Editing a minibinder against a cyanobacterial mRNA interferase

The target is an mRNA interferase from Cyanophyceae.

Target sequence: MMEKIGEQKMNNPKRGEVWLVQLDPTRGQEIKKTRPAVVISSNLFSSVSVRIIIPVAKWQSKFQNRPCMISIPKTDENSLDNDYAGNVLQVRSIANERFVKYLGQVSNPILEELLAGLIICIDYHVDS

Starting binder sequence: MSEEEREEIKELLRKIAEVLKEKGLVTSDMTEEEVDVVAEFAEERGMTAEEVRELLEYVEAGLYKGAPFRNPMYILLLLIQYRVRRRREEAEQ

Co-folded model of the target and the binder:
């Protein structure tokens, strides 16, 4: 009887998925906003109720030569309403409760580019 | 860095991108603006044209084992970052 109340139907966002997420400002905010984001955190930590995400902004041609702005075109698989860019400088951890709606998935090459952009932006070196 | 060396680096970067595409590791070309971004990244880190040529040889030899990308710019930025780290580690020994 004393099983975990409120655990039913919890979102379980997975790496590579695109979700509509609620990103409330912590100060001075008047309107709550949702925006698409890509989950990049490892599924090894799915039992933890946070995910690492990269939010997106509408695509602009000036992003073409910015390594921190990864192109994410609209596809049937991701259900996005426009072409977007993943802004890796806006990477953040958010609670699972902020995940509003599953939209789909990005392709593996797009996920790899998001990760490469993040690695470059944090100046991490990888031996090969 | 001389302007001549910078132009040599850009030509080498274009060749690396072409080889990556021929090997099926990328699906797009770089724009000239993207070539400039990668060249600037290399220049800021003190890479020589000889070092960039070594990256070309590395890719031609099939030694890059990473996952495929769409845009070669990201592979190139990662390779440059790796090469610079190796140089630093060698200098610290």
């Amino acid at each position: 009887m004393m099983e975990k109340i409120g655990e039913q139907k919890m979102n379980n966002p997975k790496r590579g998925e695109v979700w509509l997420v609620q990103l409330d400002p912590t100060r001075g905010q008047e309107i709550k906003k949702t925006r698409p984001a890509v989950v990049i955190s490892s599924n090894l930590f799915s039992s933890v109720s946070v995910r690492i995400i990269i939010p997106v902004a509408k695509w602009q041609s000036k992003f073409q030569n910015r390594p921190c702005m990864i192109s994410i075109p609209k596809t049937d698989e991701n259900s996005l309403d426009n072409d977007y860019a993943g802004n890796v400088l806006q990477v953040r951890s958010i609670a699972n409760e902020r995940f509003v709606k599953y939209l789909g998935q990005v392709s593996n090459p797009i996920l790899e580019e998001l990760l490469a952009g993040l690695i470059i932006c944090i100046d991490y070196h990888v031996d090969s | 860095m001389s302007e001549e060396e910078r132009e040599e680096i850009k030509e080498l970067l274009r060749k690396i991108a072409e080889v990556l595409k021929e090997k099926g590791l990328v699906t797009s070309d770089m724009t000239e603006e993207e070539v400039d971004v990668v060249a600037e990244f290399a220049e800021e880190r003190g890479m020589t044209a000889e070092e960039v040529r070594e990256l070309l040889e590395y890719v031609e030899a099939g030694l890059y084992k990473g996952a495929p990308f769409r845009n070669p710019m990201y592979i190139l930025l990662l390779l440059i970052q790796y090469r610079v780290r190796r140089r630093r580690e060698e200098a610290e020994q």

Every structure and effect described here is a computer prediction, and none has been confirmed by experiment.

Problem: The binder's loop residue A67 rests against target E112. What does A to W at position 67 do?

Solution: It is predicted to diminish binding greatly, so the starting sequence remains the working design. The model cannot place this binder reliably; the bulky ring may not fit where a methyl group sat.

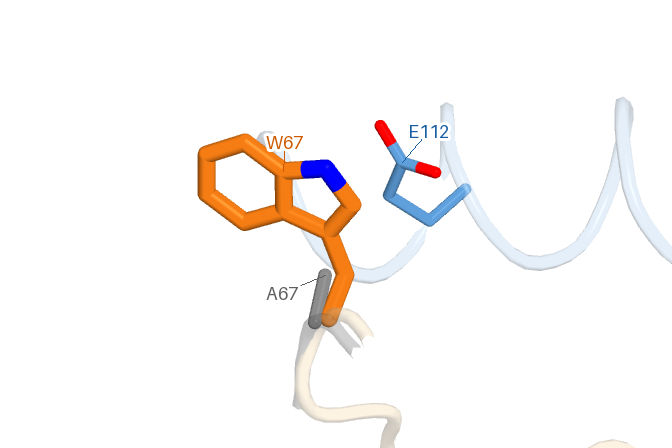
A to W at position 67 near target E112, with the old side chain gray, the new one orange and target residues blue. Dashes in these pictures mark polar contacts in a single prediction; the text goes by what most predictions agree on, which may be fewer bonds.

Problem: Binder E33, in helix 2, lies against target N65. How does E to D at position 33 fare?

Solution: Predicted binding is about the same, and the edit is not kept. The shorter acid still reaches N65.

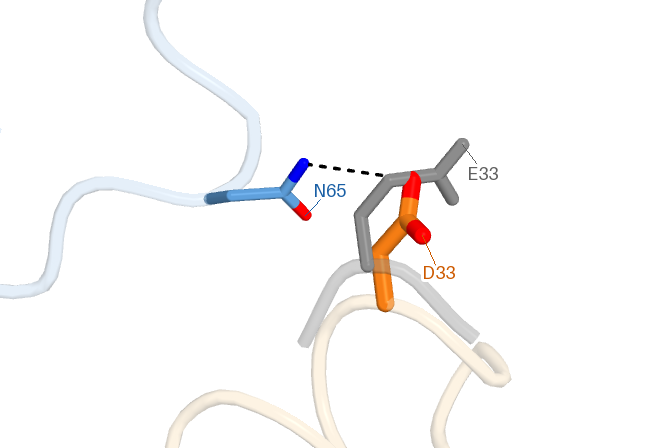
E to D at position 33, beside target N65.

Problem: The binder's loop residue R70 hydrogen bonds to the target's S71 backbone, touches I110, and meets E113 through close contact, a salt bridge and its own backbone hydrogen bond. What follows from R to T at position 70?

Solution: The design falls far behind in the prediction and is dropped. No dependable complex emerges, plausibly because threonine lacks arginine's reach and charge.

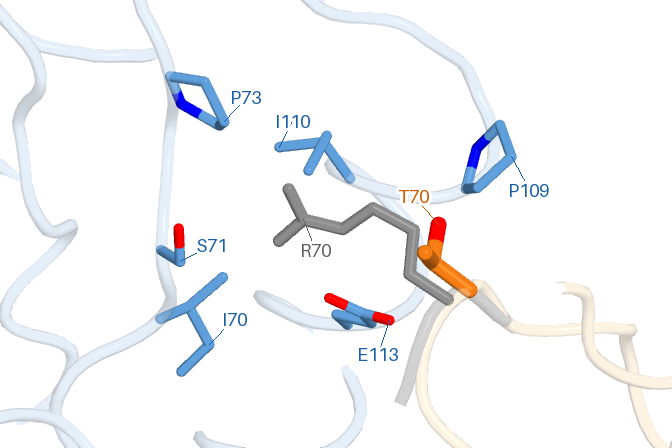
R to T at position 70, with target S71, I110 and E113.

Problem: Binder Y58, in helix 3, only grazes target S128. Does Y to W at position 58 matter?

Solution: The design performs much the same in silico and is set aside. W58 has no lasting target contact, which suggests a peripheral position. Binder Q81 gains a hydrogen bond to the target's Y124 backbone, while binder R85 leaves target H125.

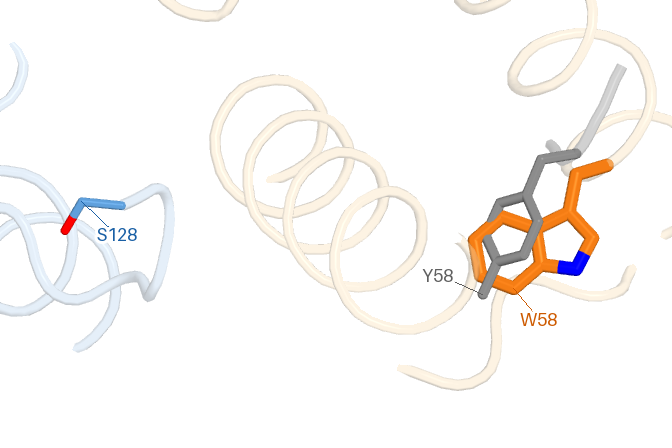
Y to W at position 58, with target S128.

Problem: The binder's loop residue F69 lies against E112, E113 and A116 on a target helix. What comes of F to M at position 69?

Solution: The edit is predicted to boost binding greatly, making this the working design. M69 touches the same residues, and binder E34 loses contact with target N65. The contacts do not explain the gain, though a flexible, nonpolar chain may fit the helix better than a rigid ring.

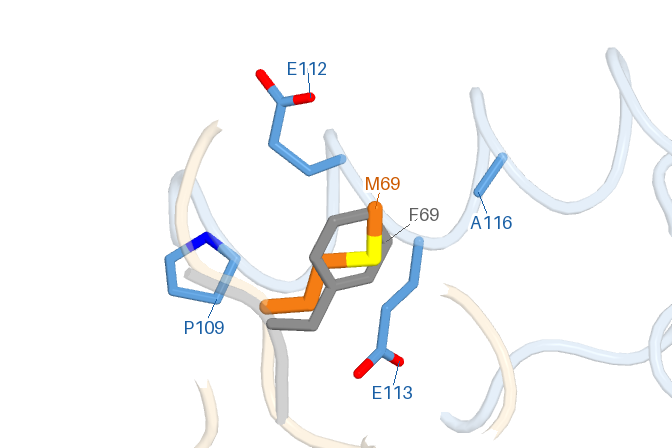
F to M at position 69, with target E112, E113 and A116.

Problem: Binder M69 now sits against target E112, E113 and A116. What about M to E at position 69?

Solution: This design is predicted to bind far worse, so M69 stays. The model finds no trustworthy arrangement, probably because the new negative charge repels the target's glutamates.

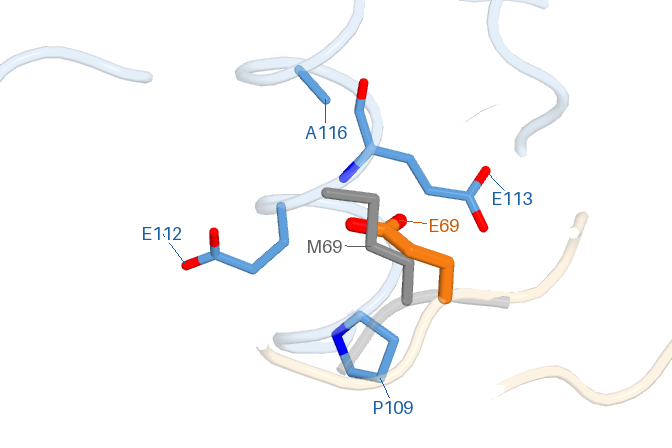
M to E at position 69, with target E112, E113 and A116.

Problem: Binder E33 still touches target N65. What is the effect of E to G at position 33?

Solution: The design comes out ahead in the prediction and becomes the working design. G33 hardly meets N65, but binder T31 now hydrogen bonds to it, and binder E34 adds both contact and a bond from its own backbone. Removing the side chain seems to let the neighbors approach.

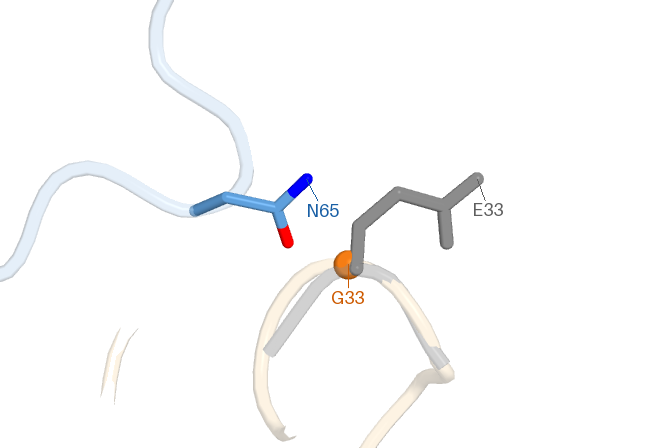
E to G at position 33, beside target N65.

Problem: Binder G33 just brushes target N65. How does G to R at position 33 compare?

Solution: It is expected to hurt, and G33 is retained. R33 also scarcely touches N65, while binder E34 loses its contact and backbone bond there. A side chain at 33 apparently gets in the way.

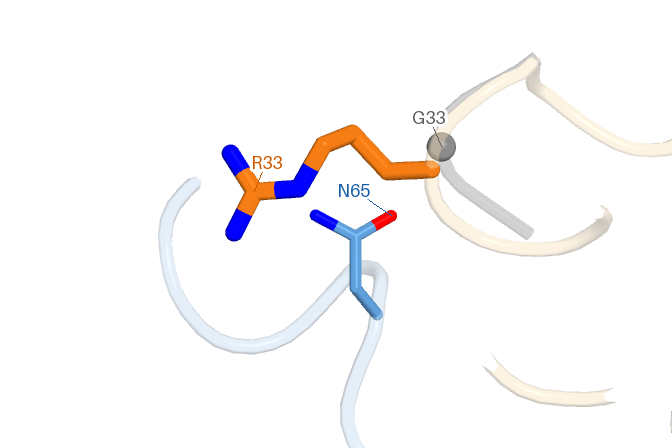
G to R at position 33, beside target N65.

Problem: Binder Y82, in helix 4, leans on target D127. What does Y to M at position 82 bring?

Solution: The prediction is essentially unchanged, so Y82 stays. M82 makes no consistent target contact, implying that the ring contributes little.

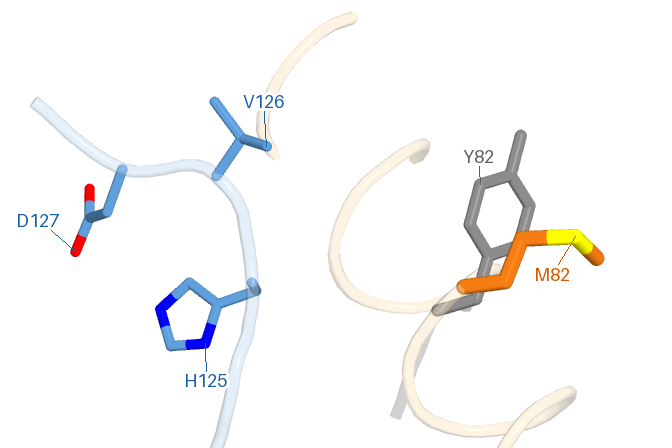
Y to M at position 82, with target H125, V126 and D127.

Problem: Binder Y74, in helix 4, hydrogen bonds to the target's P67 backbone and nestles among P67, I70, E113, A116 and G117. How does Y to K at position 74 turn out?

Solution: It underperforms by a wide margin in silico and is discarded. K74 keeps most neighbors and reaches target I120, but loses E113 and the hydrogen bond. Binder M73 and Q81 lose contact with target P67 and I120, respectively, while binder E34 and R70 gain hydrogen bonds to target Q64 and S71. This largely nonpolar site probably needs the ring and its hydroxyl.

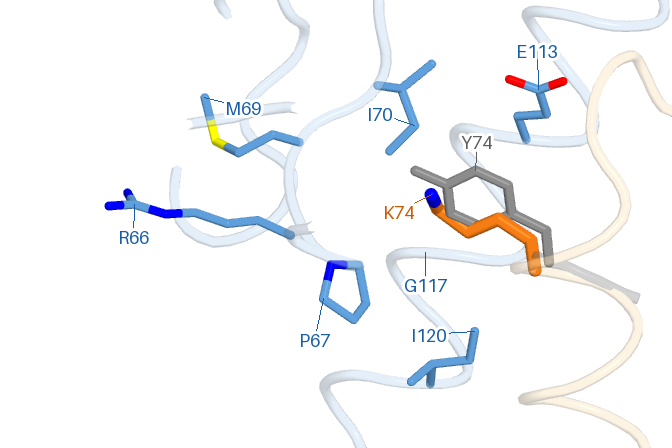
Y to K at position 74, with target P67, I70, E113, G117 and I120.

Problem: Binder R70 engages target S71, I110 and E113. What happens with R to N at position 70?

Solution: The design is predicted to bind worse, and R70 remains. N70 preserves only its backbone hydrogen bond to E113. A short, neutral amide seems unable to replace the long, charged side chain.

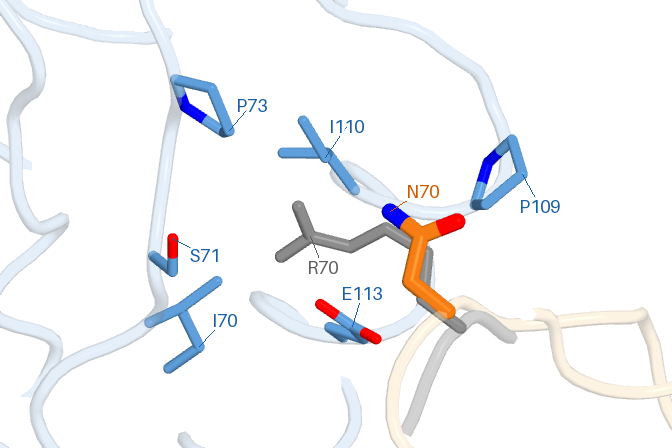
R to N at position 70, with target S71, I110 and E113.

Problem: With the same target contacts at stake, what does R to V at position 70 do in the binder?

Solution: It comes out behind in the prediction and is not adopted. V70 touches E113 and keeps the backbone bond, but the salt bridge and the links to S71 and I110 vanish, again pointing to length and charge.

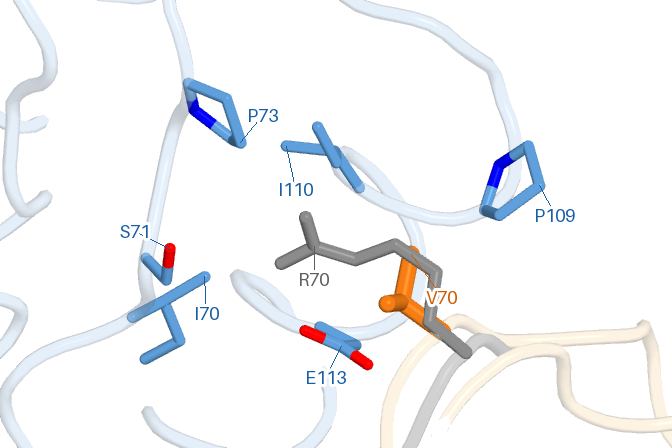
R to V at position 70, with target S71, I110 and E113.

Problem: Binder E89, in helix 4, sits near target D127, which is also negative. What results from E to Y at position 89?

Solution: Predicted binding holds level, and the working design stands. Y89 forms no persistent target contact, and the repulsion it removes was presumably weak.

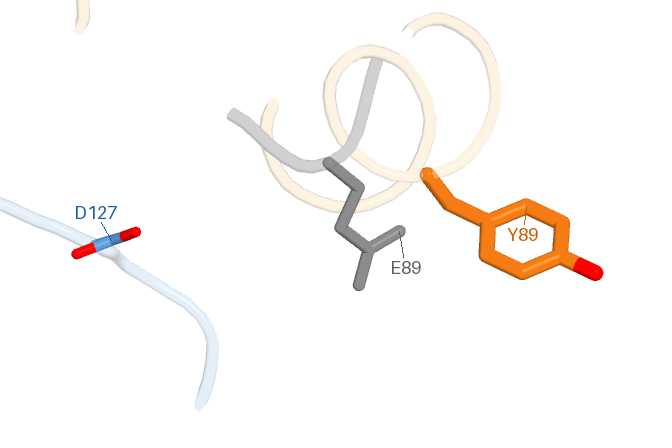
E to Y at position 89, with target D127.

Problem: Binder Y74 bonds to the target's P67 backbone and spans the surface from P67 to G117. How does Y to S at position 74 fare?

Solution: The edit is expected to hurt badly, so Y74 is kept. S74 merely skims target E113 and A116, and binder V37 and M73 lose target N65 and P67, respectively. Serine has a hydroxyl but is likely too short to deliver it or fill the site.

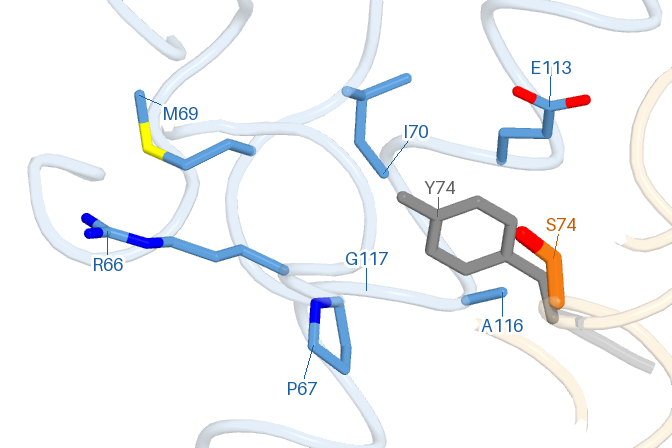
Y to S at position 74, with target P67, I70, E113, A116 and G117.

Problem: Binder E34, in helix 2, touches target N65 and hydrogen bonds to it through its own backbone. What follows from E to Q at position 34?

Solution: This design outperforms in silico and takes over as the working design. Q34 trades those contacts for a hydrogen bond to the target's Q64 backbone, and binder T31 lets go of N65. Unlike a carboxylate, the amide can donate to a backbone carbonyl, which may explain the gain.

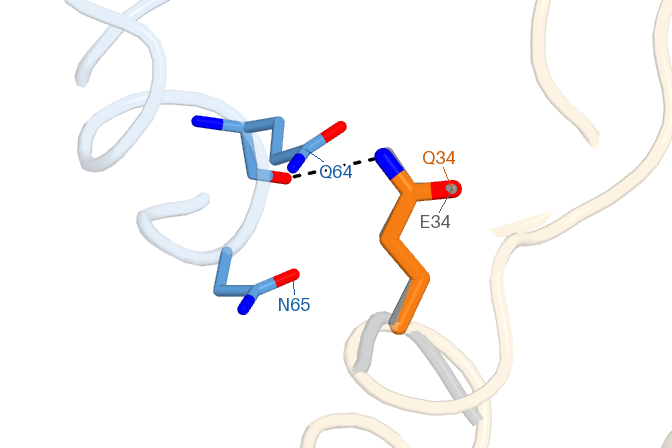
E to Q at position 34, with target Q64 and N65.

Problem: Binder Q81, in helix 4, touches target I120, D123 and H125 and hydrogen bonds to D123. What comes of Q to M at position 81?

Solution: The prediction shows a tie, and Q81 stays. M81 lies against target I120, D123 and Y124, so nonpolar contact may offset the missing hydrogen bond.

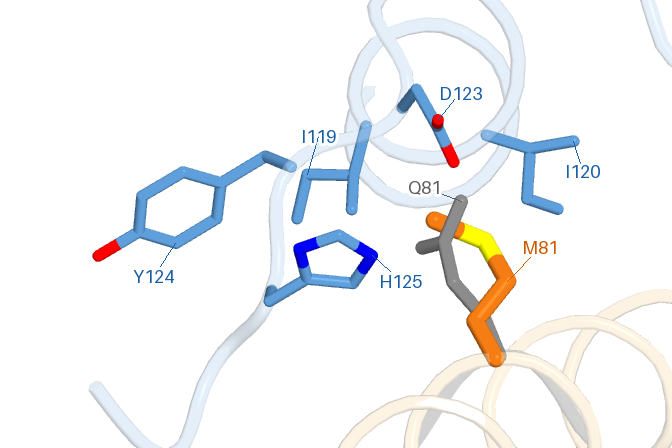
Q to M at position 81, with target I120, D123, Y124 and H125.

Problem: The binder's loop residue P68 only lightly meets target P109 and E112. What is the effect of P to H at position 68?

Solution: It is predicted to diminish binding sharply and is not carried forward. H68 makes the same faint contacts, and binder Q81 leaves target I120. That hardly explains the drop; proline may hold the loop in shape for M69 and R70.

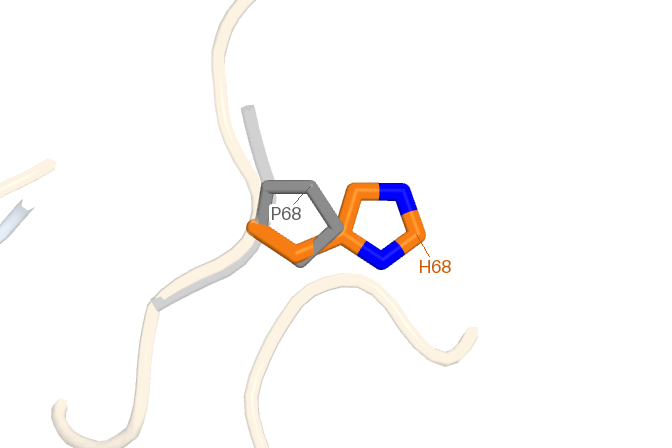
P to H at position 68, with no target residue near enough to be drawn.

Problem: Binder A67 rests against target E112. How does A to I at position 67 compare?

Solution: The design is predicted to bind much worse, so A67 remains. I67 still touches E112, while binder Q81 loses target I120. As with tryptophan, the extra bulk may displace the loop.

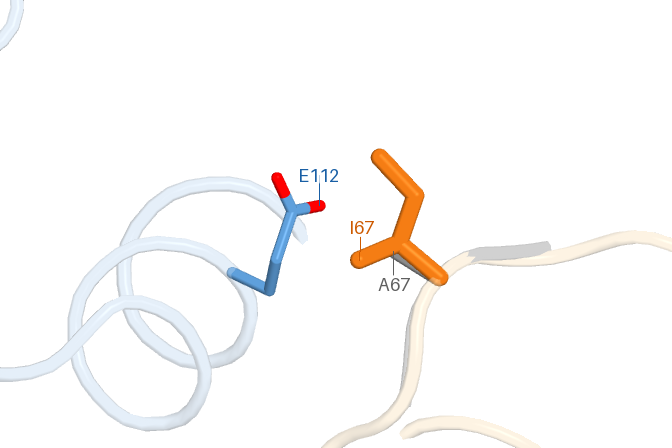
A to I at position 67, beside target E112.

The best design overall carries F to M at position 69, E to G at position 33 and E to Q at position 34. Its modelled interface is confident, and it is predicted to bind far better than the start.

Final binder sequence: MSEEEREEIKELLRKIAEVLKEKGLVTSDMTEGQVDVVAEFAEERGMTAEEVRELLEYVEAGLYKGAPMRNPMYILLLLIQYRVRRRREEAEQ

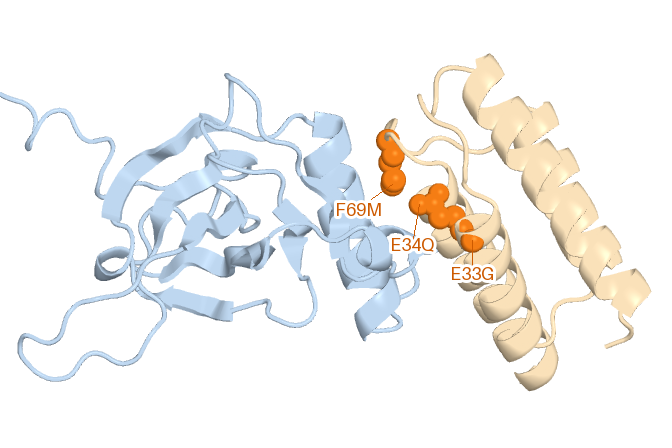
The whole final complex, with the target pale blue, the binder pale orange and side chains that differ from the start as orange spheres.

Against this target, the predictions favor a binder loop with small A67, rigid P68, flexible nonpolar M69 against target E112, E113 and A116, and long, positive R70 reaching target S71 and E113. They favor Y74, whose ring fills the adjoining site and whose hydroxyl bonds to the target's P67 backbone. Near target Q64 and N65, they prefer glycine at binder position 33 and a neutral amide at 34. Binder V37, F41, M73, L77 and L78 supply nonpolar contacts around target P67 and I120, though none is tested, while binder positions 58, 81, 82 and 89 tolerate the edits tried. The predictions argue against bulk at 67, negative charge at 69, a side chain at 33, and giving up P68, R70 or Y74.